# Nanobody mutations against a Mesorhizobium DUF2285 domain-containing protein

Target sequence: MKPGLLEEVPWSDDSMTVYDKENYTIYLQILDACADNATIEEMAELILGIDPALEPVRARNAVRSHIDRANWMVTTGSKHLFAG

Starting nanobody, numbered sequentially: QVQLVESGGGLAKPGGSLRLSCVATGTISSGSKMGWYRQAPGKDRELVAEIIGRYFTDYADSVKGRFTISRDDAKNAVYLQMSDLKSEDTAVYYCNILNVEVPRYRLTEYDYWGQGTRVTVSS

Co-folded model of the target and the binder:
């Protein structure tokens, strides 16, 4: 896994976290990959730096948590955080 | 090539207000990071405020509550509303835009800087 990344993305319902600020480009890569129908294994390896053959459970968990946070950021989070 | 045009600097008295503007001449992604940095004579350049897409704003402790960053994506612009100005705010202020593209999930970053606009706060 690339330095500074976590398997489970820290979550806040009300705000961007420090992790979000430091890793928002990861979320942009994830969203683009999802739109391009990339596999979980491709996202794990190419974006998060996890070998999906060696660590298949970690790869799936990390990709899913980052997908969930990225989707929150561009839907609920963006409306909530920048409404002013 | 993207160019940044800053405006709004000048002379202010303590307690006064200024609004800095920065307009980009090219296409800037909605996920880009925009910010204002400043450099006082003899000091290192420091972050004043930044805004990431429409998701996150952050401020230096010394300006919290006095300065507000905002963006207008339709105009390719970022603004810094400066209120309750202090002599310590005297510096050259630089607009920075980090444009981010992710074609086929590859991260490409383009770092653009303005030429600077001077802000002087004196009695």
């Amino acid at each position: 896994m690339k330095p500074g990344l976590l398997e489970e993305v820290p979550w806040s319902d009300d705000s961007m976290t420090v992790y979000d600020k430091e890793n928002y480009t990861i979320y942009l890569q994830i969203l683009d990959a999802c739109a391009d129908n990339a596999t979980i294994e491709e996202m794990a390896e190419l974006i998060l730096g996890i070998d999906p053959a060696l660590e298949p459970v970690r790869a799936r968990n990390a990709v899913r948590s980052h997908i969930d946070r990225a989707n929150w950021m561009v839907t609920t989070g963006s409306k909530h955080l920048f409404a002013g | 090539q993207v160019q940044l045009v800053e405006s709004g600097g000048g002379l202010a008295k303590p307690g006064g207000s200024l609004r800095l503007s920065c307009v980009a001449t090219g296409t800037i992604s909605s996920g880009s990071k925009m910010g204002w940095y400043r450099q006082a004579p003899g000091k290192d350049r420091e972050l004043v405020a930044e805004i990431i897409g429409r998701y996150f704003t952050d401020y230096a402790d010394s300006v919290k509550g006095r300065f507000t960053i905002s963006r207008d994506d339709a105009k390719n612009a970022v603004y810094l509303q400066m209120s309750d100005l202090k002599s310590e705010d005297t510096a050259v202020y630089y607009c920075n835009i980090l444009n981010v593209e992710v074609p086929r999930y590859r991260l490409t970053e383009y770092d653009y800087w303005g030429q600077g606009t001077r802000v002087t706060v004196s009695s």

All structures, and all gains, losses and ties in binding, were computed rather than measured.

## 1. Gly31Asp/Tyr55Phe

Gly31Asp/Tyr55Phe seemed to enhance predicted affinity, and the variant became the incumbent. In CDR1, Gly31 had only grazed target Tyr24 and Leu28, whereas Asp31 rested against Leu28. In CDR2, Phe55 kept tyrosine's contacts with target Met73 and Val74, a nonpolar patch that may suit a ring without a hydroxyl. Neither mutation was tested alone.

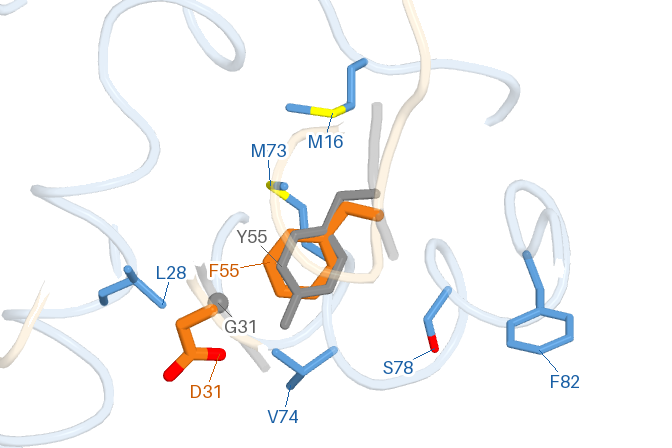
Tyr55Phe and Gly31Asp, with old side chains gray, new ones orange, and target residues including Leu28, Met73 and Val74 blue. These views use one predicted model apiece and draw its polar contacts as dashes; the discussion ignores those that don't recur across predictions.

## 2. Lys33Arg/Tyr105Phe

For Lys33Arg/Tyr105Phe, the computed binding verdict was neutral, so the incumbent stayed. Arg33 in CDR1 lay against target Tyr24, as lysine had. In CDR3, Phe105 kept target Ala33, Ala38, Leu46 and Ile47 and added Glu42 and Met43, but lost Asp32 and the packing against Gln29, perhaps an even trade.

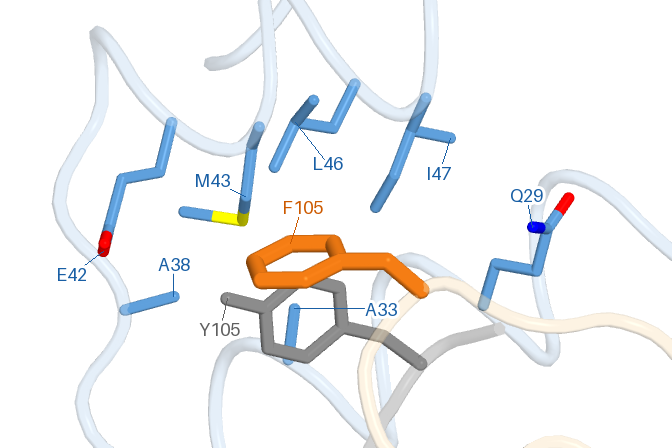
Tyr105Phe with target Ala33, Ala38, Leu46 and Ile47.

## 3. Val100Ile/Pro103Arg/Tyr105Phe

Once Val100Ile/Pro103Arg/Tyr105Phe was made, the binder was predicted to grip more tightly than the incumbent, and these CDR3 mutations were kept. Ile100 held target Leu28 and exchanged Thr25 for Tyr24. Arg103, like proline, only skimmed target Asp32. Phe105 packed much as in the neutral step 2, suggesting that its companions contributed.

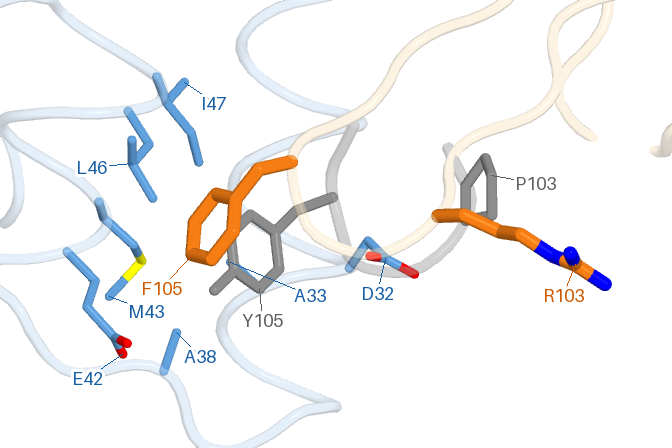
Tyr105Phe and Pro103Arg with target Asp32, Leu46 and Ile47.

## 4. Phe55Trp/Leu107Ile

Phe55Trp/Leu107Ile left an equally good binder in the model and was not adopted. Trp55 reached target Met16 and Ser78 and hydrogen-bonded to the backbones of Met73 and Phe82, but gave up Leu31 and Val74. Binder Ile100 also lost target Leu28, while Ile107 matched leucine's contacts. The larger ring apparently rearranged the interface without improving it.

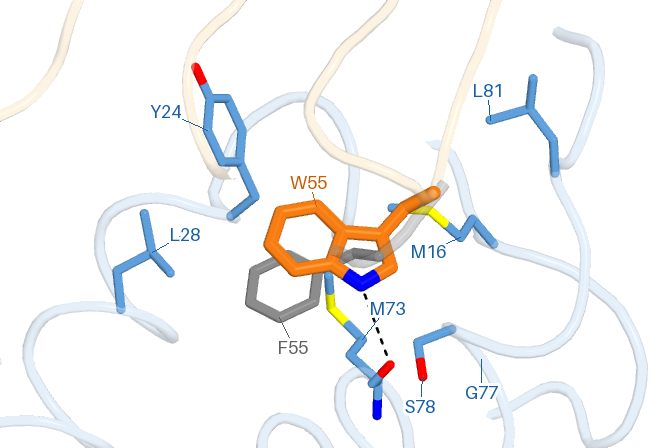
Phe55Trp with target Met16, Leu28, Met73 and Ser78.

## 5. Phe56Trp/Tyr110Asp

Phe56Trp/Tyr110Asp appeared to raise computed affinity and was carried forward. In CDR2, Trp56 stayed on target Met16 and traded Met73 for Trp72, plausibly benefiting from its broader ring. Binder Asp31 gained a backbone hydrogen bond to target Tyr24, although Phe55 lost target Leu28 and Leu31. CDR3 position 110 made no lasting contact either way, but an indirect contribution remained possible.

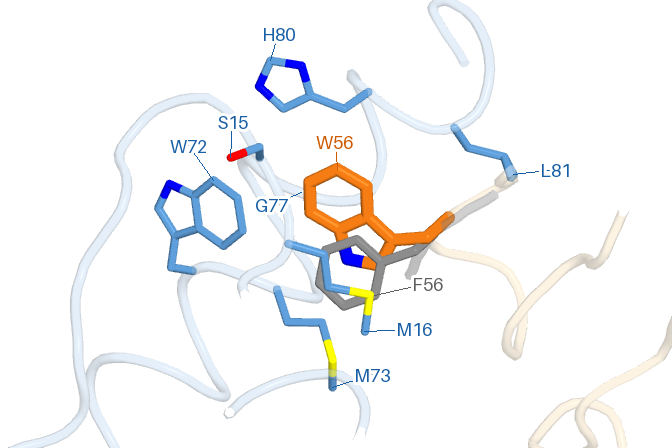
Phe56Trp with target Met16, Trp72 and Met73.

## 6. Asp31His/Arg54Gly/Trp56Phe

The predicted verdict on Asp31His/Arg54Gly/Trp56Phe was unfavorable, and the incumbent stood. His31 kept target Leu28 but lost the backbone hydrogen bond to Tyr24. Phe56 exchanged target Trp72 for Lys21 and Leu81. Binder position 54 remained peripheral, though glycine may have loosened CDR2. Any of these could have caused the decline.

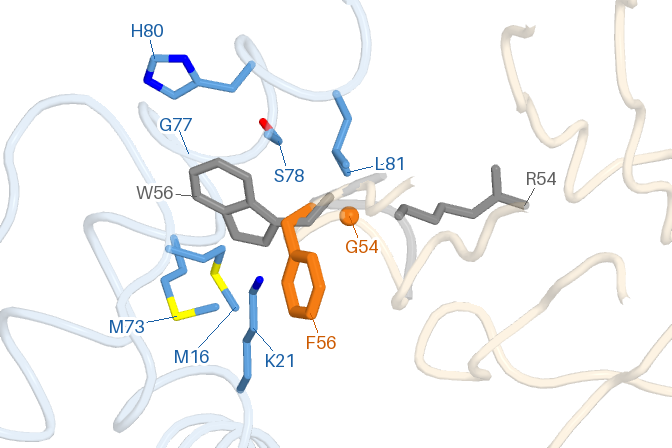
Trp56Phe and Arg54Gly with target Met16, Lys21, Ser78 and Leu81.

## 7. Lys33Leu/Tyr59Asp

With Lys33Leu/Tyr59Asp in place, the binder was expected to hold about as tightly as the incumbent, which was retained. Leu33 leaned on target Tyr24 just as lysine had, suggesting that this contact relied on hydrocarbon more than charge. CDR2 position 59 had no persistent partner before or after.

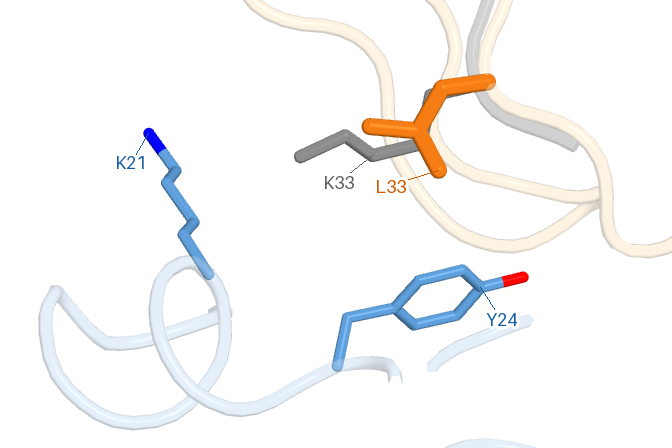
Lys33Leu with target Lys21 and Tyr24.

## 8. Lys33Arg/Leu107Ala

Lys33Arg/Leu107Ala gave a stronger predicted binder and a new incumbent. Arg33 kept target Tyr24 and added a hydrogen bond to the Lys21 backbone. In CDR3, Leu107 had covered target Thr25, whereas Ala107 met Gln29. Binder Glu109 now hydrogen-bonded to target Thr25, and the Phe105 backbone to target Gln29, although Arg104 lost its bonds to target Asp32 and Asp36. Since Arg33 had been part of a tie in step 2, the smaller residue at 107 may have helped by making room.

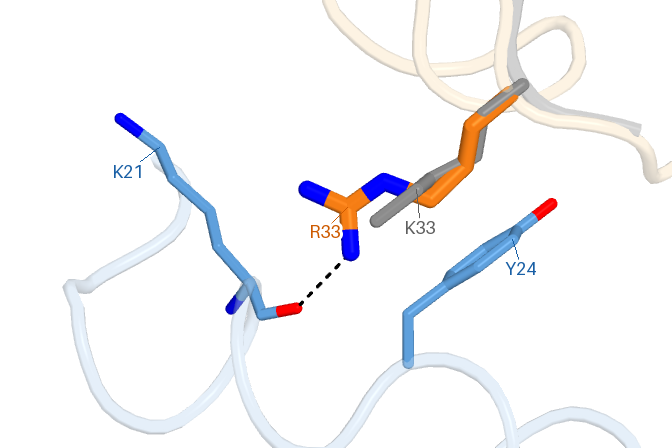
Lys33Arg with target Lys21 and Tyr24.

## 9. Tyr59Leu/Arg106Lys

Tyr59Leu/Arg106Lys seemed to leave modelled affinity intact and was set aside. Binder position 59 again had no stable contact. In CDR3, Lys106 preserved arginine's charge and its glancing approach to target Gln29.

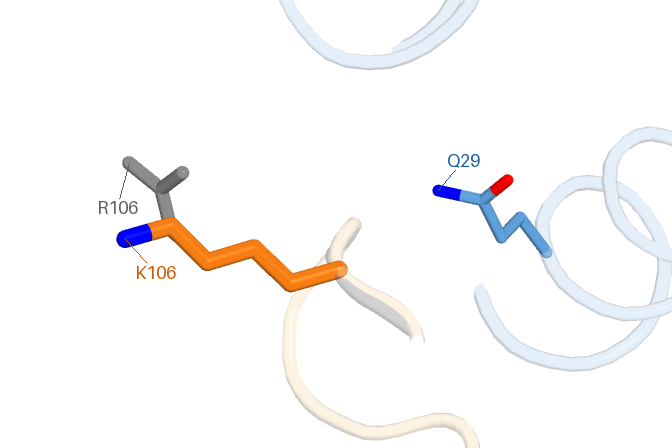
Arg106Lys with target Gln29.

## 10. Asp31Leu/Gly53Pro/Arg103Phe

For Asp31Leu/Gly53Pro/Arg103Phe, the computed verdict was strongly unfavorable, and the set was dropped. The contacts did not explain so large a fall: Leu31 kept aspartate's partners, while Pro53 and Phe103 remained marginal. Binder Ile52 lost target Lys21, and Arg104 regained a salt bridge to target Asp36. Proline may have strained a CDR2 conformation that glycine allowed.

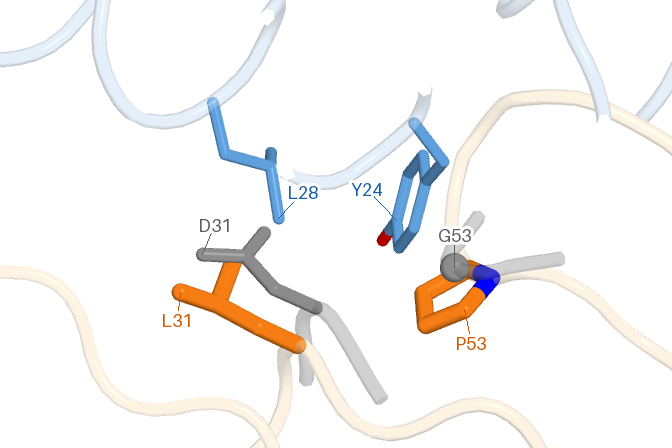
Asp31Leu and Gly53Pro with target Tyr24 and Leu28.

## 11. Arg54Tyr/Glu109Asp

Once Arg54Tyr/Glu109Asp was made, the predicted grip was looser than the incumbent's, so neither mutation was kept. Tyr54 settled against target Phe82, where arginine had merely brushed Ser78 and Leu81. Asp109 lost glutamate's hydrogen bond and packing with target Thr25, probably because it was one methylene too short.

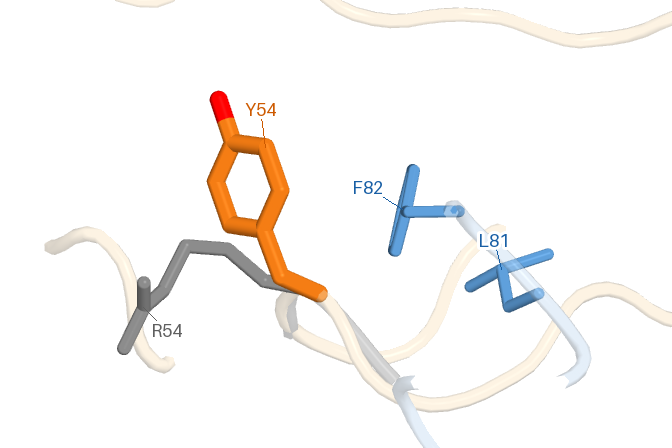
Arg54Tyr with target Leu81 and Phe82.

## 12. Ile52Val/Tyr59Phe

Ile52Val/Tyr59Phe left a comparable predicted binder, and the incumbent remained. In CDR2, the smaller Val52 released target Lys21 but kept Tyr24. Binder Trp56 shifted from target Ser15 to Tyr24, possibly compensating. Phe59 found no regular partner.

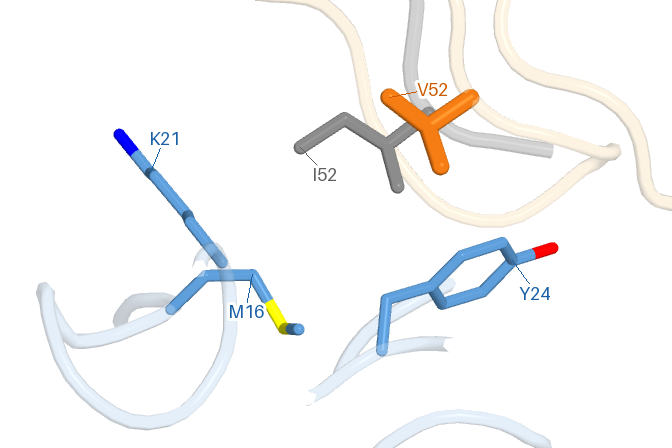
Ile52Val with target Met16, Lys21 and Tyr24.

## 13. Ile52Leu/Gly53Ser

Ile52Leu/Gly53Ser appeared to diminish computed affinity sharply and was discarded. Leu52 swapped target Lys21 for Met16, Ser53 formed hydrogen bonds to target Tyr24, and binder Glu50 gained a salt bridge to target Lys21. These added contacts did not account for the result. Altered branching at 52 or the loss of glycine may have fitted the loop poorly.

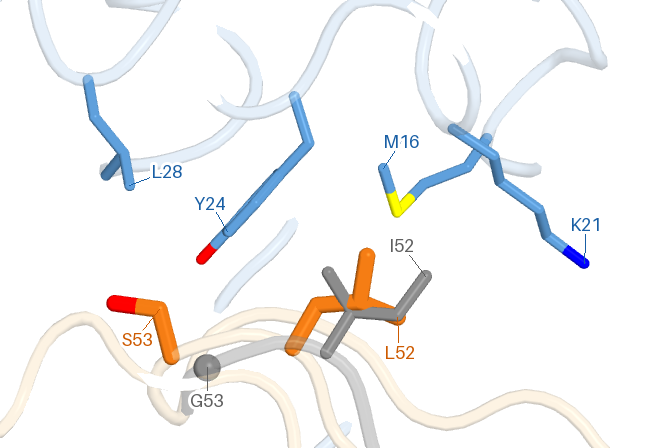
Ile52Leu and Gly53Ser with target Met16, Lys21 and Tyr24.

## 14. Gly53Ser/Thr57Arg

The modelled verdict on Gly53Ser/Thr57Arg was unfavorable, leaving the incumbent in place. Ser53 pressed against target Tyr24 and Met73, the very residues that binder Phe55 lost, suggesting that serine displaced the ring. Arg57 hydrogen-bonded to the backbone of target Leu81, which threonine had scarcely reached, but this did not rescue the pair.

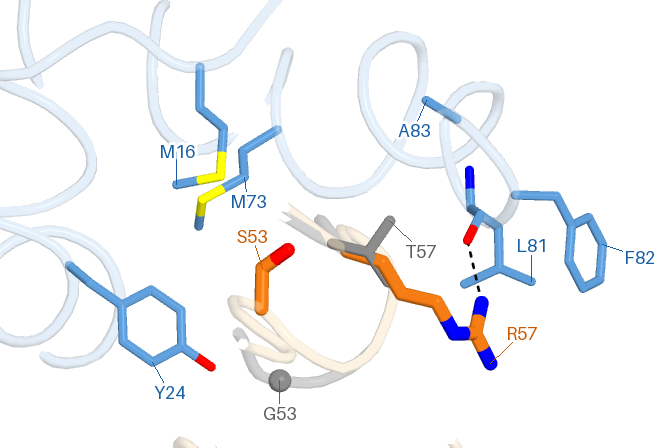
Thr57Arg and Gly53Ser with target Tyr24, Met73 and Leu81.

## 15. Ile100Thr/Arg104His

After Ile100Thr/Arg104His, the binder was expected to hold more loosely than the incumbent, and the pair was rejected. Thr100 kept target Leu28 but lost Tyr24. His104 hydrogen-bonded to target Asp32 and Asp36, where arginine had made little contact. Placing a smaller, polar residue on a hydrophobic surface may have outweighed those bonds.

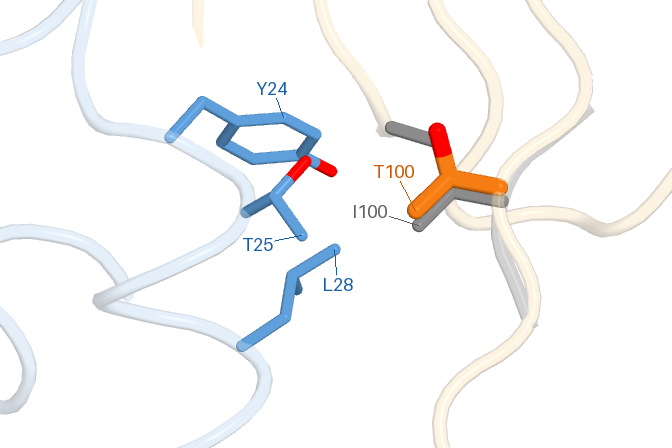
Ile100Thr with target Tyr24, Thr25 and Leu28.

## 16. Trp56Phe/Ala107Leu

Trp56Phe/Ala107Leu left a much weaker predicted binder and was not retained. Phe56 lost target Ser15, though it kept Met16 and added Trp72, Met73 and Gly77. Leu107 returned from target Gln29 to Thr25, and the hydrogen bonds from binder Glu109 and Phe105 disappeared. This mirrored step 8 and supported crowding by leucine, although the two reversions were not separated.

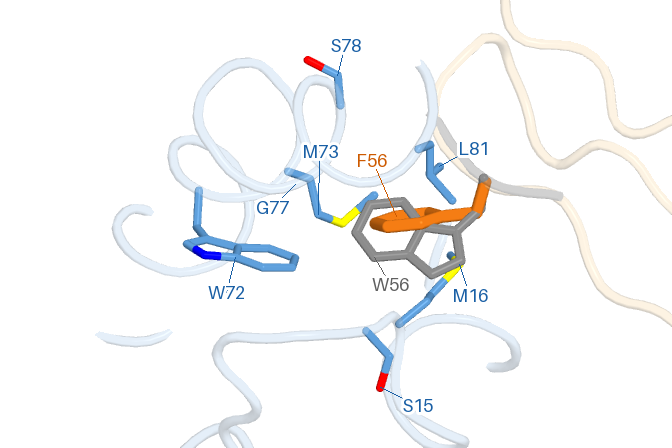
Trp56Phe with target Ser15, Met16, Trp72 and Met73.

## The final design and what the target wants

The best design came from step 8 and was predicted to bind far better than the start. It carried Gly31Asp/Lys33Arg/Tyr55Phe/Phe56Trp/Val100Ile/Pro103Arg/Tyr105Phe/Leu107Ala/Tyr110Asp.

Final sequence: QVQLVESGGGLAKPGGSLRLSCVATGTISSDSRMGWYRQAPGKDRELVAEIIGRFWTDYADSVKGRFTISRDDAKNAVYLQMSDLKSEDTAVYYCNILNIEVRRFRATEDDYWGQGTRVTVSS

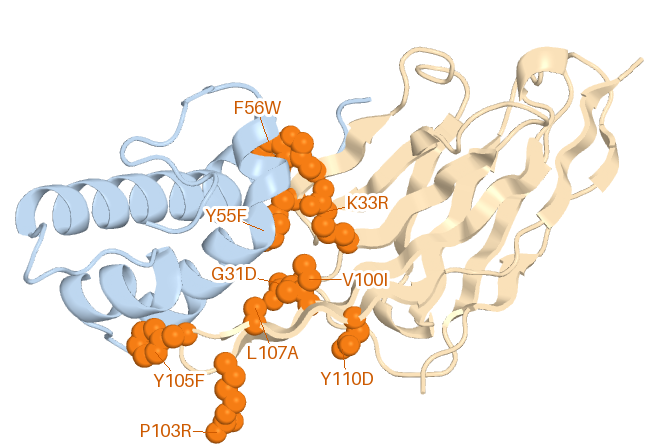
The final complex, with the target pale blue, the binder pale orange, and side chains differing from the start as orange spheres.

The predictions favored a largely hydrophobic interface, though mutations always came in groups and individual preferences remained inferences. Aliphatic Ile52, Ile100 and Val102 covered the target helix around Tyr24 and Leu28. Aromatic rings served the other patches: Phe55 on target Met73 and Val74, Trp56 on target Met16, and Phe105 on target Ala33, Ala38, Leu46 and Ile47.

The favored polar residues had enough reach: Arg33 to the backbone of target Lys21, Asp58 to that lysine's charge, and Glu109 to target Thr25, with a small Ala107 leaving room. Asp31 added a backbone hydrogen bond to target Tyr24, while binder position 59 tolerated varied chemistry.

The predictions disfavored every variant that replaced binder Gly53, as well as those that restored phenylalanine at 56 or leucine at 107, shortened Glu109, or made position 100 polar. Extra hydrogen bonds alone were no assurance of better predicted binding.